The starting design is a 63-residue helical minibinder set against serine O-acetyltransferase from Lactobacillus.

Target: MATEEKYGTNLTFYAYIKDGISRYLLMLRIRELCQYRLNNDTAGIKKLALRLLNHFLRKRIIKLGIKLGFDISINSVVPGIRIDHYGFLAINEKASVGMNCHIYGDVTIGIQNSKDKKGPKLGDNVTIGAGARILGPIRVASNTIIGANAVVIKDVDIEGSIVAGVPAKVIEKNMEK

Starting binder: FEFTEKDEEEMRKLVRLLNDGLGFNIDEDELMEALREAESEDEYEEVLLRFLIKAFREIDNAD

The predicted pose of the binder on its target:
């Protein structure tokens, strides 16, 4: 690989950005940093530079998102998220997804009604099966496993639960803590 | 995929603003050469992210 040596970069950097999903997530992280700095004080040319970089990356994210099927708002997912597949994935800005969650694809995490003030709040280490819909102002406890094609519209209060079905119901409690 | 002279002009303007406003040290000519070598949108994005990540790291290390 000549690119690494030509630009003086290491293999870790190179491997990280070769995967389209990883590039998408990286661009989201950079946009979040830009927005944070814009919210916390900037003036003059620094403010302009941050706004233009944010705008530029937003356009790139939309373009890559169309290819991947992703529509993920900034500040909706935290580091450690694992997304295995290209394909439809929408995560609304009112939703939050905790650390180390695993999403299999063809998933919607969003509000149920345009008037909702809050979206789904998922804890840490939640596994989300392909085709799942997680909708409304609900809470999903950490370590929950959401079955494929499940429609989760009610709170899942017990950590380690396994939920499935339309509408989703608890079918097994995997962990209590 | 095509990186035109117009695209290059616009990117140089962006880079100058980023260097002036954020304190980056992105080498315009080096970036343009790398972008001209890209053969796909994926390679273009890889080049851009490489230079941006390097620029952010350099600012963090300058503390």
């Amino acid at each position: 690989m000549a690119t690494e040596e030509k630009y003086g970069t290491n293999l870790t950097f190179y491997a990280y950005i070769k995967d389209g999903i990883s590039r998408y997530l990286l661009m989201l992280r950079i946009r979040e940093l830009c927005q944070y700095r814009l919210n916390n004080d900037t003036a003059g040319i620094k403010k302009l530079a941050l706004r233009l970089l944010n705008h530029f990356l937003r356009k790139r994210i939309i373009k890559l998102g169309i290819k991947l099927g992703f529509d993920i708002s900034i500040n909706s997912v935290v580091p450690g998220i694992r997304i295995d597949h290209y394909g439809f994935l929408a995560i609304n800005e009112k939703a939050s997804v905790g650390m180390n969650c695993h999403i299999y694809g063809d998933v919607t995490i969003g509000i149920q009604n345009s008037k909702d003030k809050k979206g789904p709040k998922l804890g840490d280490n939640v596994t989300i099966g392909a085709g799942a819909r997680i909708l409304g102002p609900i809470r999903v406890a950490s370590n929950t496993i959401i079955g494929a094609n499940a429609v989760v519209i009610k709170d899942v209060d017990i950590e380690g639960s396994i939920v499935a079905g339309v509408p989703a119901k608890v079918i097994e409690k995997n962990m209590e803590k | 995929f095509e990186f035109t002279e117009k695209d290059e002009e616009e990117m140089r303007k962006l880079v100058r603003l980023l260097n002036d406003g954020l304190g980056f040290n992105i080498d315009e000519d080096e970036l343009m050469e790398a972008l001209r070598e890209a053969e796909s949108e994926d390679e273009y994005e890889e080049v851009l992210l490489r230079f941006l990540i390097k620029a952010f790291r350099e600012i963090d290390n300058a503390d």

The binder's first helix lays M11, L14, L17, L18 and L22 along the target helix running from I45 to F56. Its third helix brings hydrophobic side chains to the target's L26, M27, I30, L33, L53 and F56, and acidic ones to the target's R23, R60, K63 and K67.

All structures and effects here are computer predictions, unconfirmed by experiment. Each variant is built from and compared with the baseline, the best design so far.

## Variant 1

Problem: Binder E33 has no steady target contact, while binder E41 forms salt bridges with target R60 and K63. What does E33->W + E41->Q do?

Solution: The predicted effect is negative, and the binder's placement becomes uncertain. Glutamine lacks the charge those bridges need, though the tryptophan may also contribute.

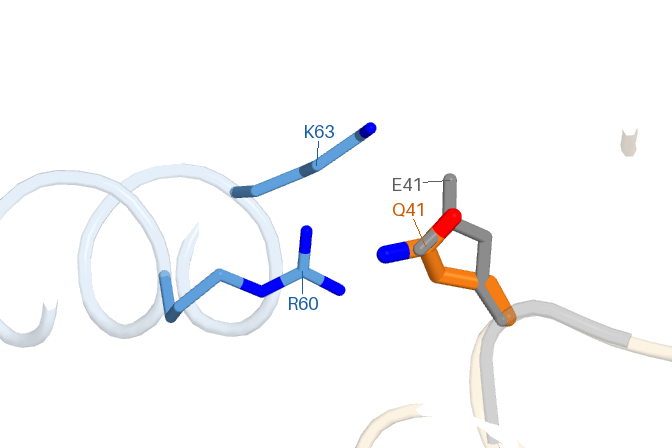
E41->Q overlaid on the baseline pose near target R60 and K63, with old side chains gray, new ones orange and target residues blue. Only one of the repeated predictions is pictured each time, with dashes for its possible hydrogen bonds; the description keeps to bonds found in a majority of the models.

## Variant 2

Problem: Binder E45 pairs with target R23 and R60, and binder L49 rests against target I17, R23, L26 and M27. How does E45->Q + L49->G fare?

Solution: It is predicted to diminish binding, and no reliable pose emerges. Losing a charge could matter, as could trading a well-packed leucine for helix-loosening glycine.

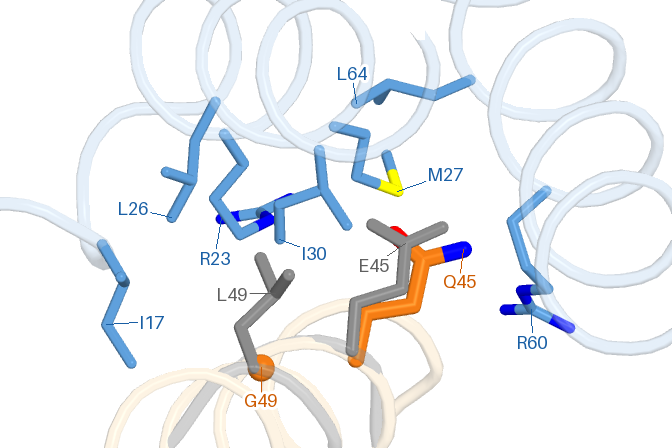
E45->Q + L49->G overlaid on the baseline pose near target R23, L26, M27 and R60.

## Variant 3

Problem: Binder E37, in the second helix, makes no lasting contact with the target. What follows from E37->T?

Solution: The effect is predicted to be negative, with the docking left in doubt. Contacts do not explain this; perhaps threonine's branching near the backbone unsettles the helix.

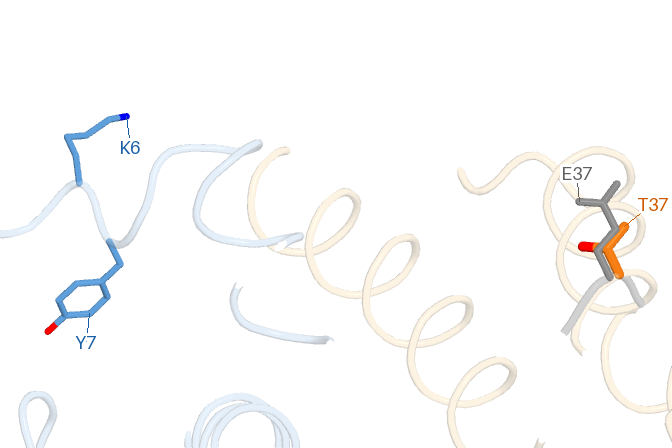
E37->T with target K6 and Y7.

## Variant 4

Problem: Binder E46 touches target I17 and K18 and pairs with target R23, while binder F51 has no steady partner. What about E46->R + F51->Y?

Solution: Predicted binding diminishes, and the complex cannot be modelled with confidence. An arginine facing target R23 plausibly turns attraction into repulsion, but the tyrosine's share is unknown.

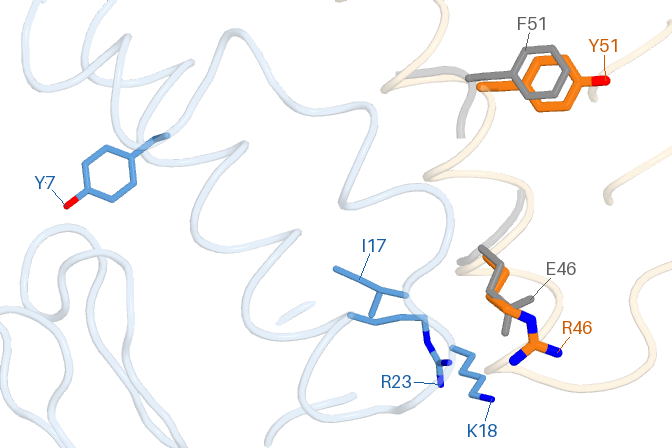
E46->R + F51->Y with target Y7, I17, K18 and R23.

## Variant 5

Problem: Binder D20 grazes target I45, and binder L22 sits against target K46, A49 and L50. What comes of D20->L + L22->W?

Solution: The pair has a negative predicted effect and no dependable pose. Tryptophan may be too bulky for the leucine's place, although either mutation could be responsible.

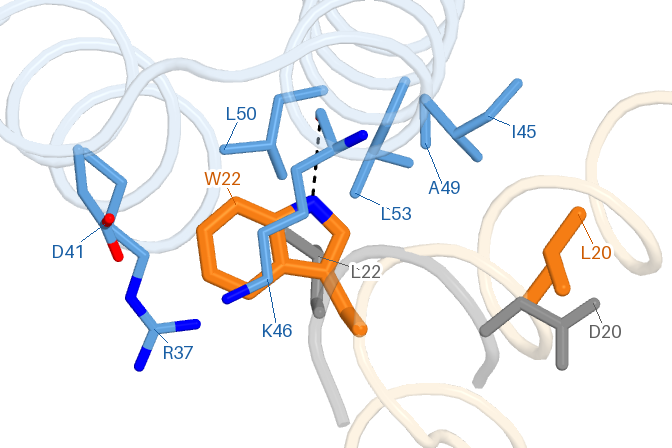
D20->L + L22->W with target I45, K46, A49 and L50.

## Variant 6

Problem: Binder L17 lies against target I45, L48, A49 and L52. How does L17->I compare?

Solution: The predicted effect is neutral, so the baseline stands. Isoleucine loses target I45 but keeps the other three, and new contacts include binder L14 with target L52. Either isomer seems to suit this hydrophobic patch.

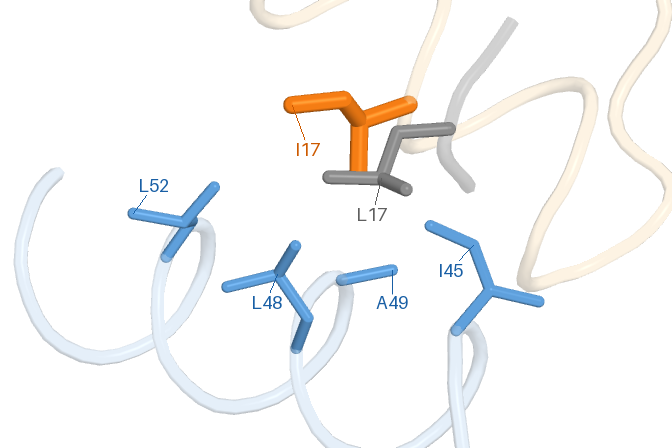
L17->I with target I45, L48, A49 and L52.

## Variant 7

Problem: Binder L14 touches target F56, and binder L17 lies on the patch just described. What does L14->M + L17->I do?

Solution: It is predicted to boost binding and becomes the baseline. Binder M14 reaches target L52 and F56, and binder I17 covers target L48, A49 and L52, while binder L49 loses target I17. Since L17->I alone was neutral, the gain likely involves the flexible methionine. Leucine also reached target L52 in variant 6, so the reason may be a better fit rather than that contact itself.

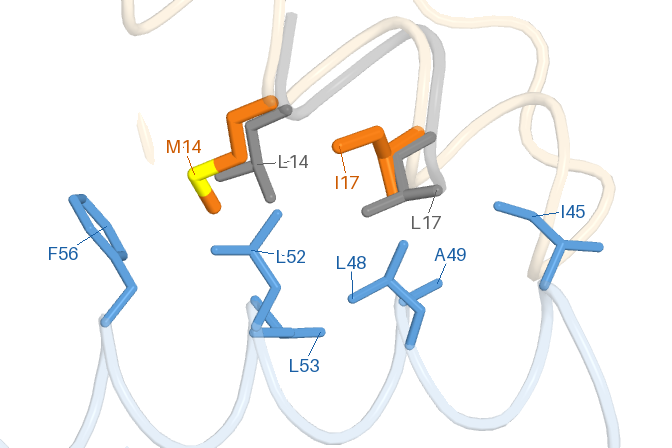
L14->M + L17->I with target L48, A49, L52 and F56.

## Variant 8

Problem: Binder L22 now contacts target A49 and L50, and binder E45 pairs with target R23. What happens with L22->Y + E45->F?

Solution: The predicted effect is strongly negative, leaving the pose unresolved. Tyrosine may crowd the target helix, and phenylalanine cannot form a salt bridge; their effects cannot be separated.

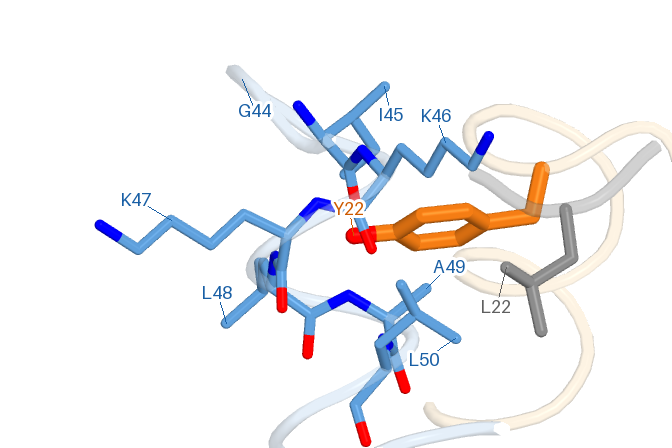
L22->Y overlaid on the baseline pose near target K46, A49 and L50.

## Variant 9

Problem: Binder E41 pairs with target R60 and K63 and also leans on that lysine. What is the effect of E41->W?

Solution: Binding is predicted to diminish sharply, with no trustworthy placement. A large neutral ring apparently cannot replace a carboxylate between two positive side chains.

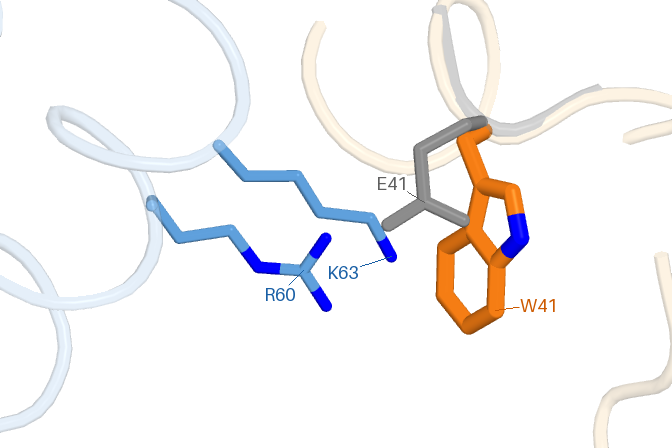
E41->W overlaid on the baseline pose near target R60 and K63.

## Variant 10

Problem: Binder E41 has the same partners, target R60 and K63. And E41->R?

Solution: The predicted effect is heavily negative, and the pose is again uncertain. Arginine would bring like charges together. All three replacements at this position remove the acid, which suggests that its charge matters.

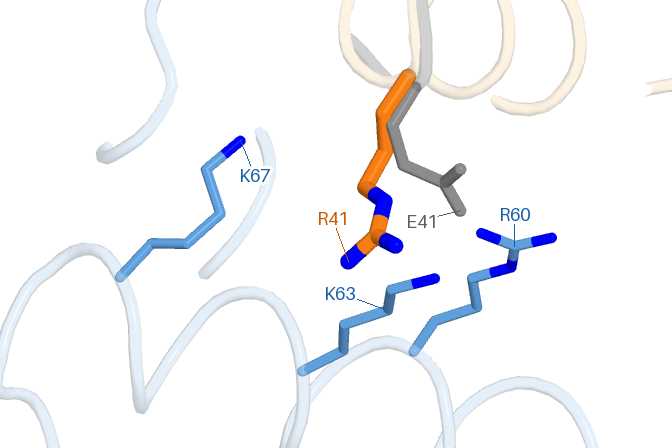
E41->R overlaid on the baseline pose near target R60, K63 and K67.

## Variant 11

Problem: Binder I17 covers target L48, A49 and L52, and binder L22 meets target A49 and L50. Where does I17->K + L22->F lead?

Solution: It is predicted to diminish binding greatly, and no convincing complex forms. Lysine puts a charge on a hydrophobic patch, and phenylalanine adds bulk; either could be the cause.

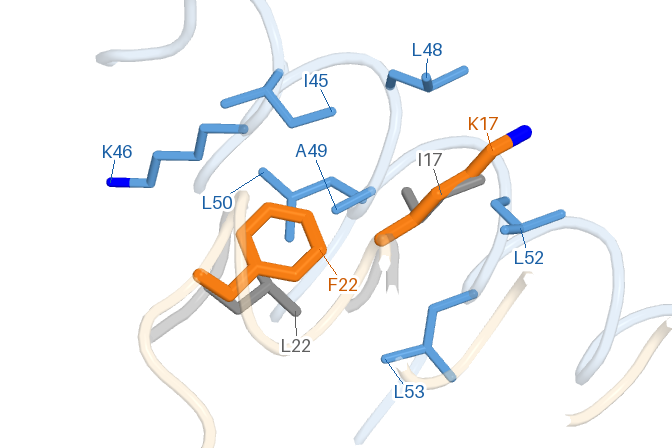
I17->K + L22->F with target L48, A49, L50 and L52.

## Variant 12

Problem: Binder D20 only brushes target I45. What does D20->A change?

Solution: The predicted effect is strongly positive, and this becomes the baseline. Alanine touches target I45 just as lightly, so contacts do not explain the gain. It may stabilize the helix or remove an awkward charge beside a hydrophobic surface. Leucine might have done likewise in variant 5, but came paired with L22->W.

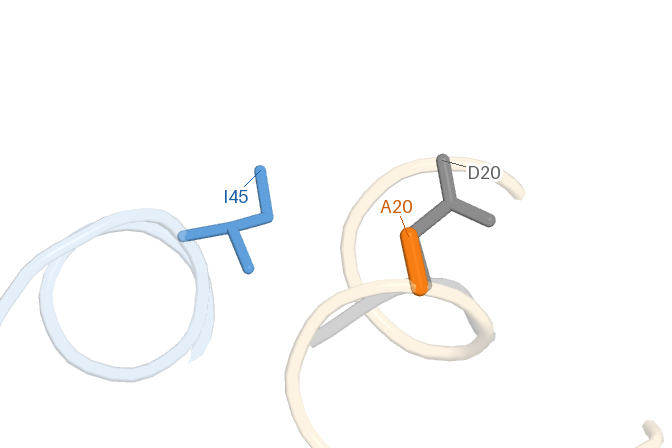
D20->A with target I45.

## Variant 13

Problem: Binder Y44 lies against target R60, while binder V47 has no steady target contact. How does Y44->E + V47->A turn out?

Solution: Predicted binding diminishes greatly. Binder E44 forms a salt bridge with target R60, but binder E41 loses that partner and picks up target K67. Binder A47 stays out of contact. The new bridge may merely displace an old one while sacrificing the ring's packing, though the alanine could also matter.

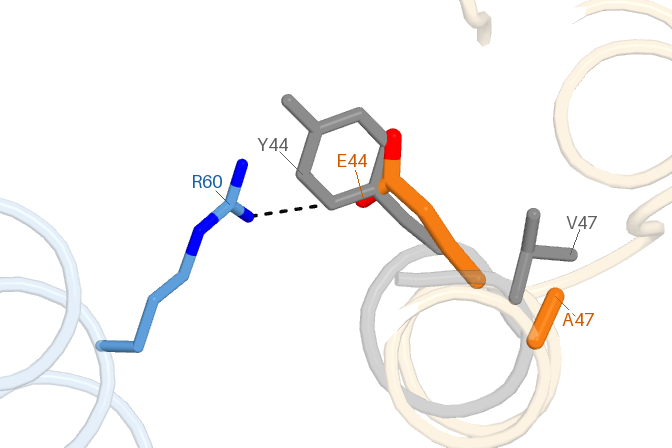
Y44->E + V47->A with target R60.

## Variant 14

Problem: Binder L48 presses on target F56. What results from L48->V?

Solution: The mutation is predicted to boost binding and joins the baseline. Valine keeps the contact, and binder Y44 now reaches target F56 too. The shorter side chain probably leaves room for the two rings to meet.

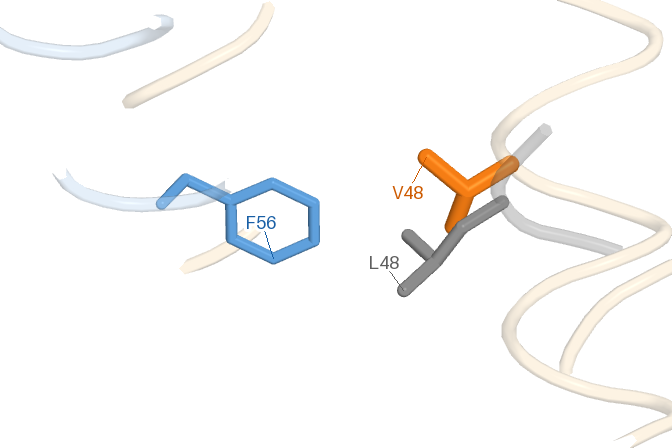
L48->V with target F56.

## Variant 15

Problem: Binder E30 has no regular target partner, and binder I53 now touches target F13 and L26. What about E30->K + I53->V?

Solution: Predicted binding is essentially unchanged, and the baseline stays. Binder K30 remains off the interface, while binder V53 keeps target L26 and loses target F13, a contact that seems dispensable.

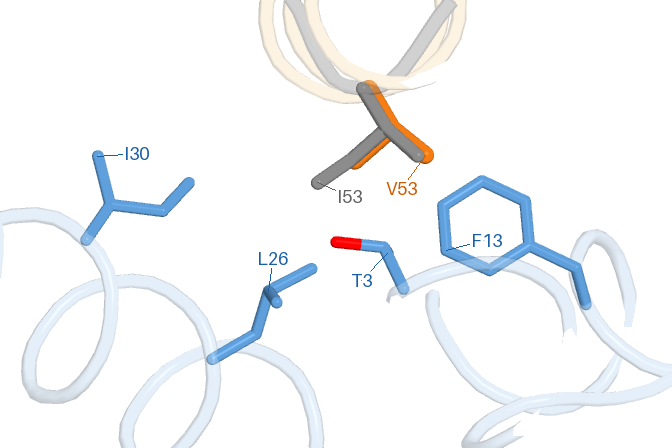
I53->V with target F13, L26 and I30.

## Variant 16

Problem: Binder E37 still lacks a steady target contact. How does E37->N do?

Solution: The predicted effect is neutral, and the mutation is not kept. Asparagine makes no steady contact either. Elsewhere, binder L49, F56 and R57 gain target I17, L11 and T12 respectively, and binder I53 loses target F13. Variant 3 may therefore reflect threonine's shape more than the lost charge, though the baseline has since changed.

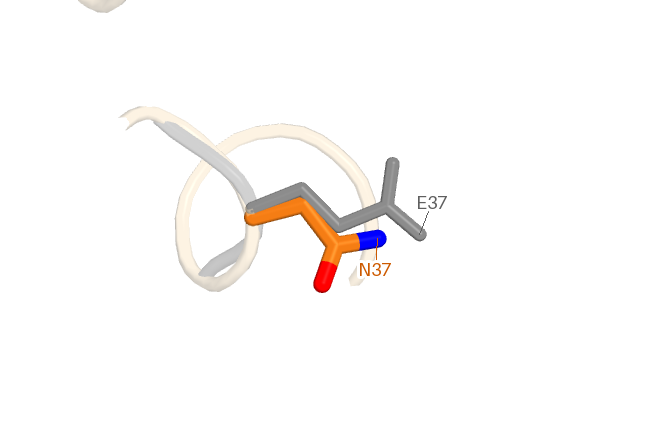
E37->N with the earlier binder overlaid on the new pose and no target residue close enough to draw.

## Variant 17

Problem: Binder E45 now pairs with target R23 and R60 and rests on the latter, while binder F51 has no steady partner. What does E45->D + F51->H bring?

Solution: Little change is predicted, so the baseline holds. Binder D45 bridges only to target R60, binder H51 makes no steady contact, and binder I53 loses target F13. Keeping an acid here may suffice, even a shorter one.

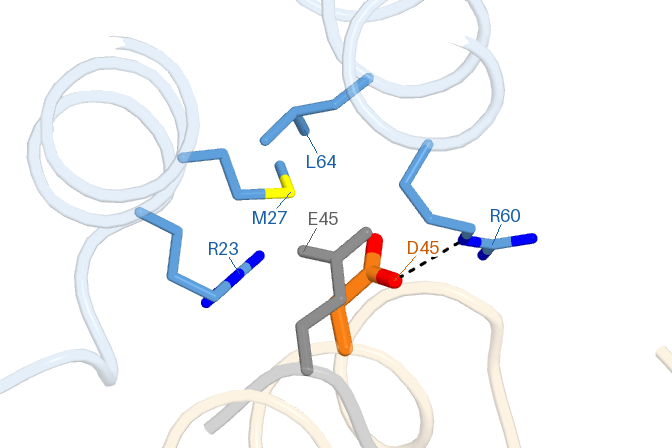
E45->D with target R23 and R60.

## Variant 18

Problem: Binder L22 meets target A49 and L50, and binder L49 meets target R23, L26 and M27. What is the outcome of L22->R + L49->Q?

Solution: The predicted effect is severely negative, with no well-defined pose. Both mutations put polar groups on largely hydrophobic surfaces, a likely cost that cannot be assigned to either alone.

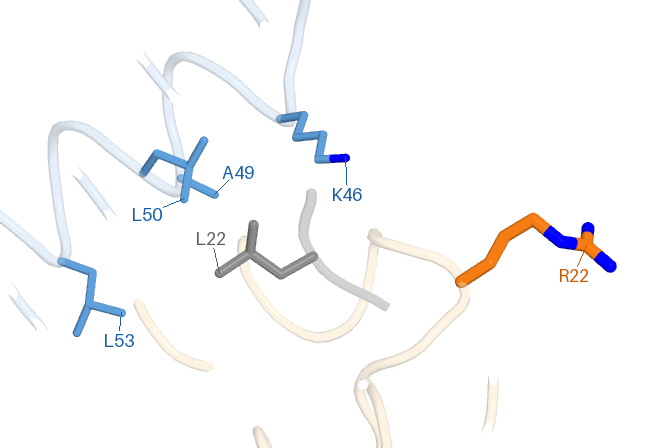
L22->R overlaid on the baseline pose near target A49, L50 and L53.

## The resulting design

The best design carries L14->M + L17->I + D20->A + L48->V. It is predicted to bind far better than the start, with a confidently modelled interface.

Final binder: FEFTEKDEEEMRKMVRILNAGLGFNIDEDELMEALREAESEDEYEEVVLRFLIKAFREIDNAD

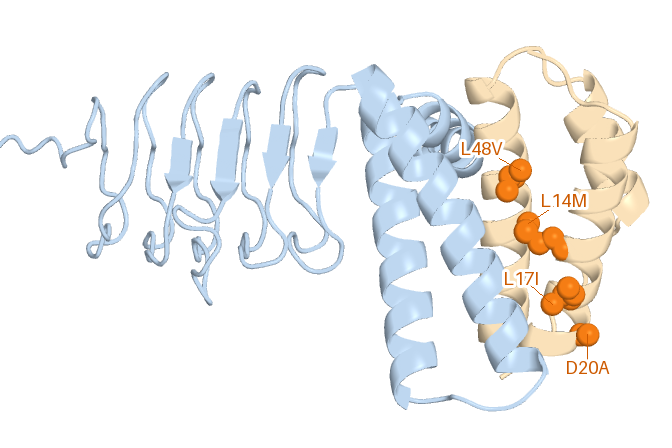
The final complex, with the target pale blue, the binder pale orange and side chains that differ from the start as orange spheres.

## What this target wants

The predictions favor hydrophobic side chains of moderate size along target L48, A49, L50, L52 and F56: methionine at binder position 14, leucine or isoleucine at 17, and valine at 48 beside the tyrosine at 44. Nearby, at binder position 20, they strongly prefer alanine to aspartate.

Leucine looks safest at binder positions 22 and 49, the latter facing target R23, L26 and M27. Every replacement at these two sites fared worse, though always alongside another mutation.

Opposite target R23, R60, K63 and K67, the predictions favor keeping the binder's acids at 41, 42, 45 and 46. The evidence is clearest for E41; position 45 appears to accept aspartate, and D42 is untested. The changes to avoid are removing or reversing those charges, putting threonine at binder position 37 and, more tentatively, placing bulky rings or polar groups where the binder's aliphatic side chains meet the target.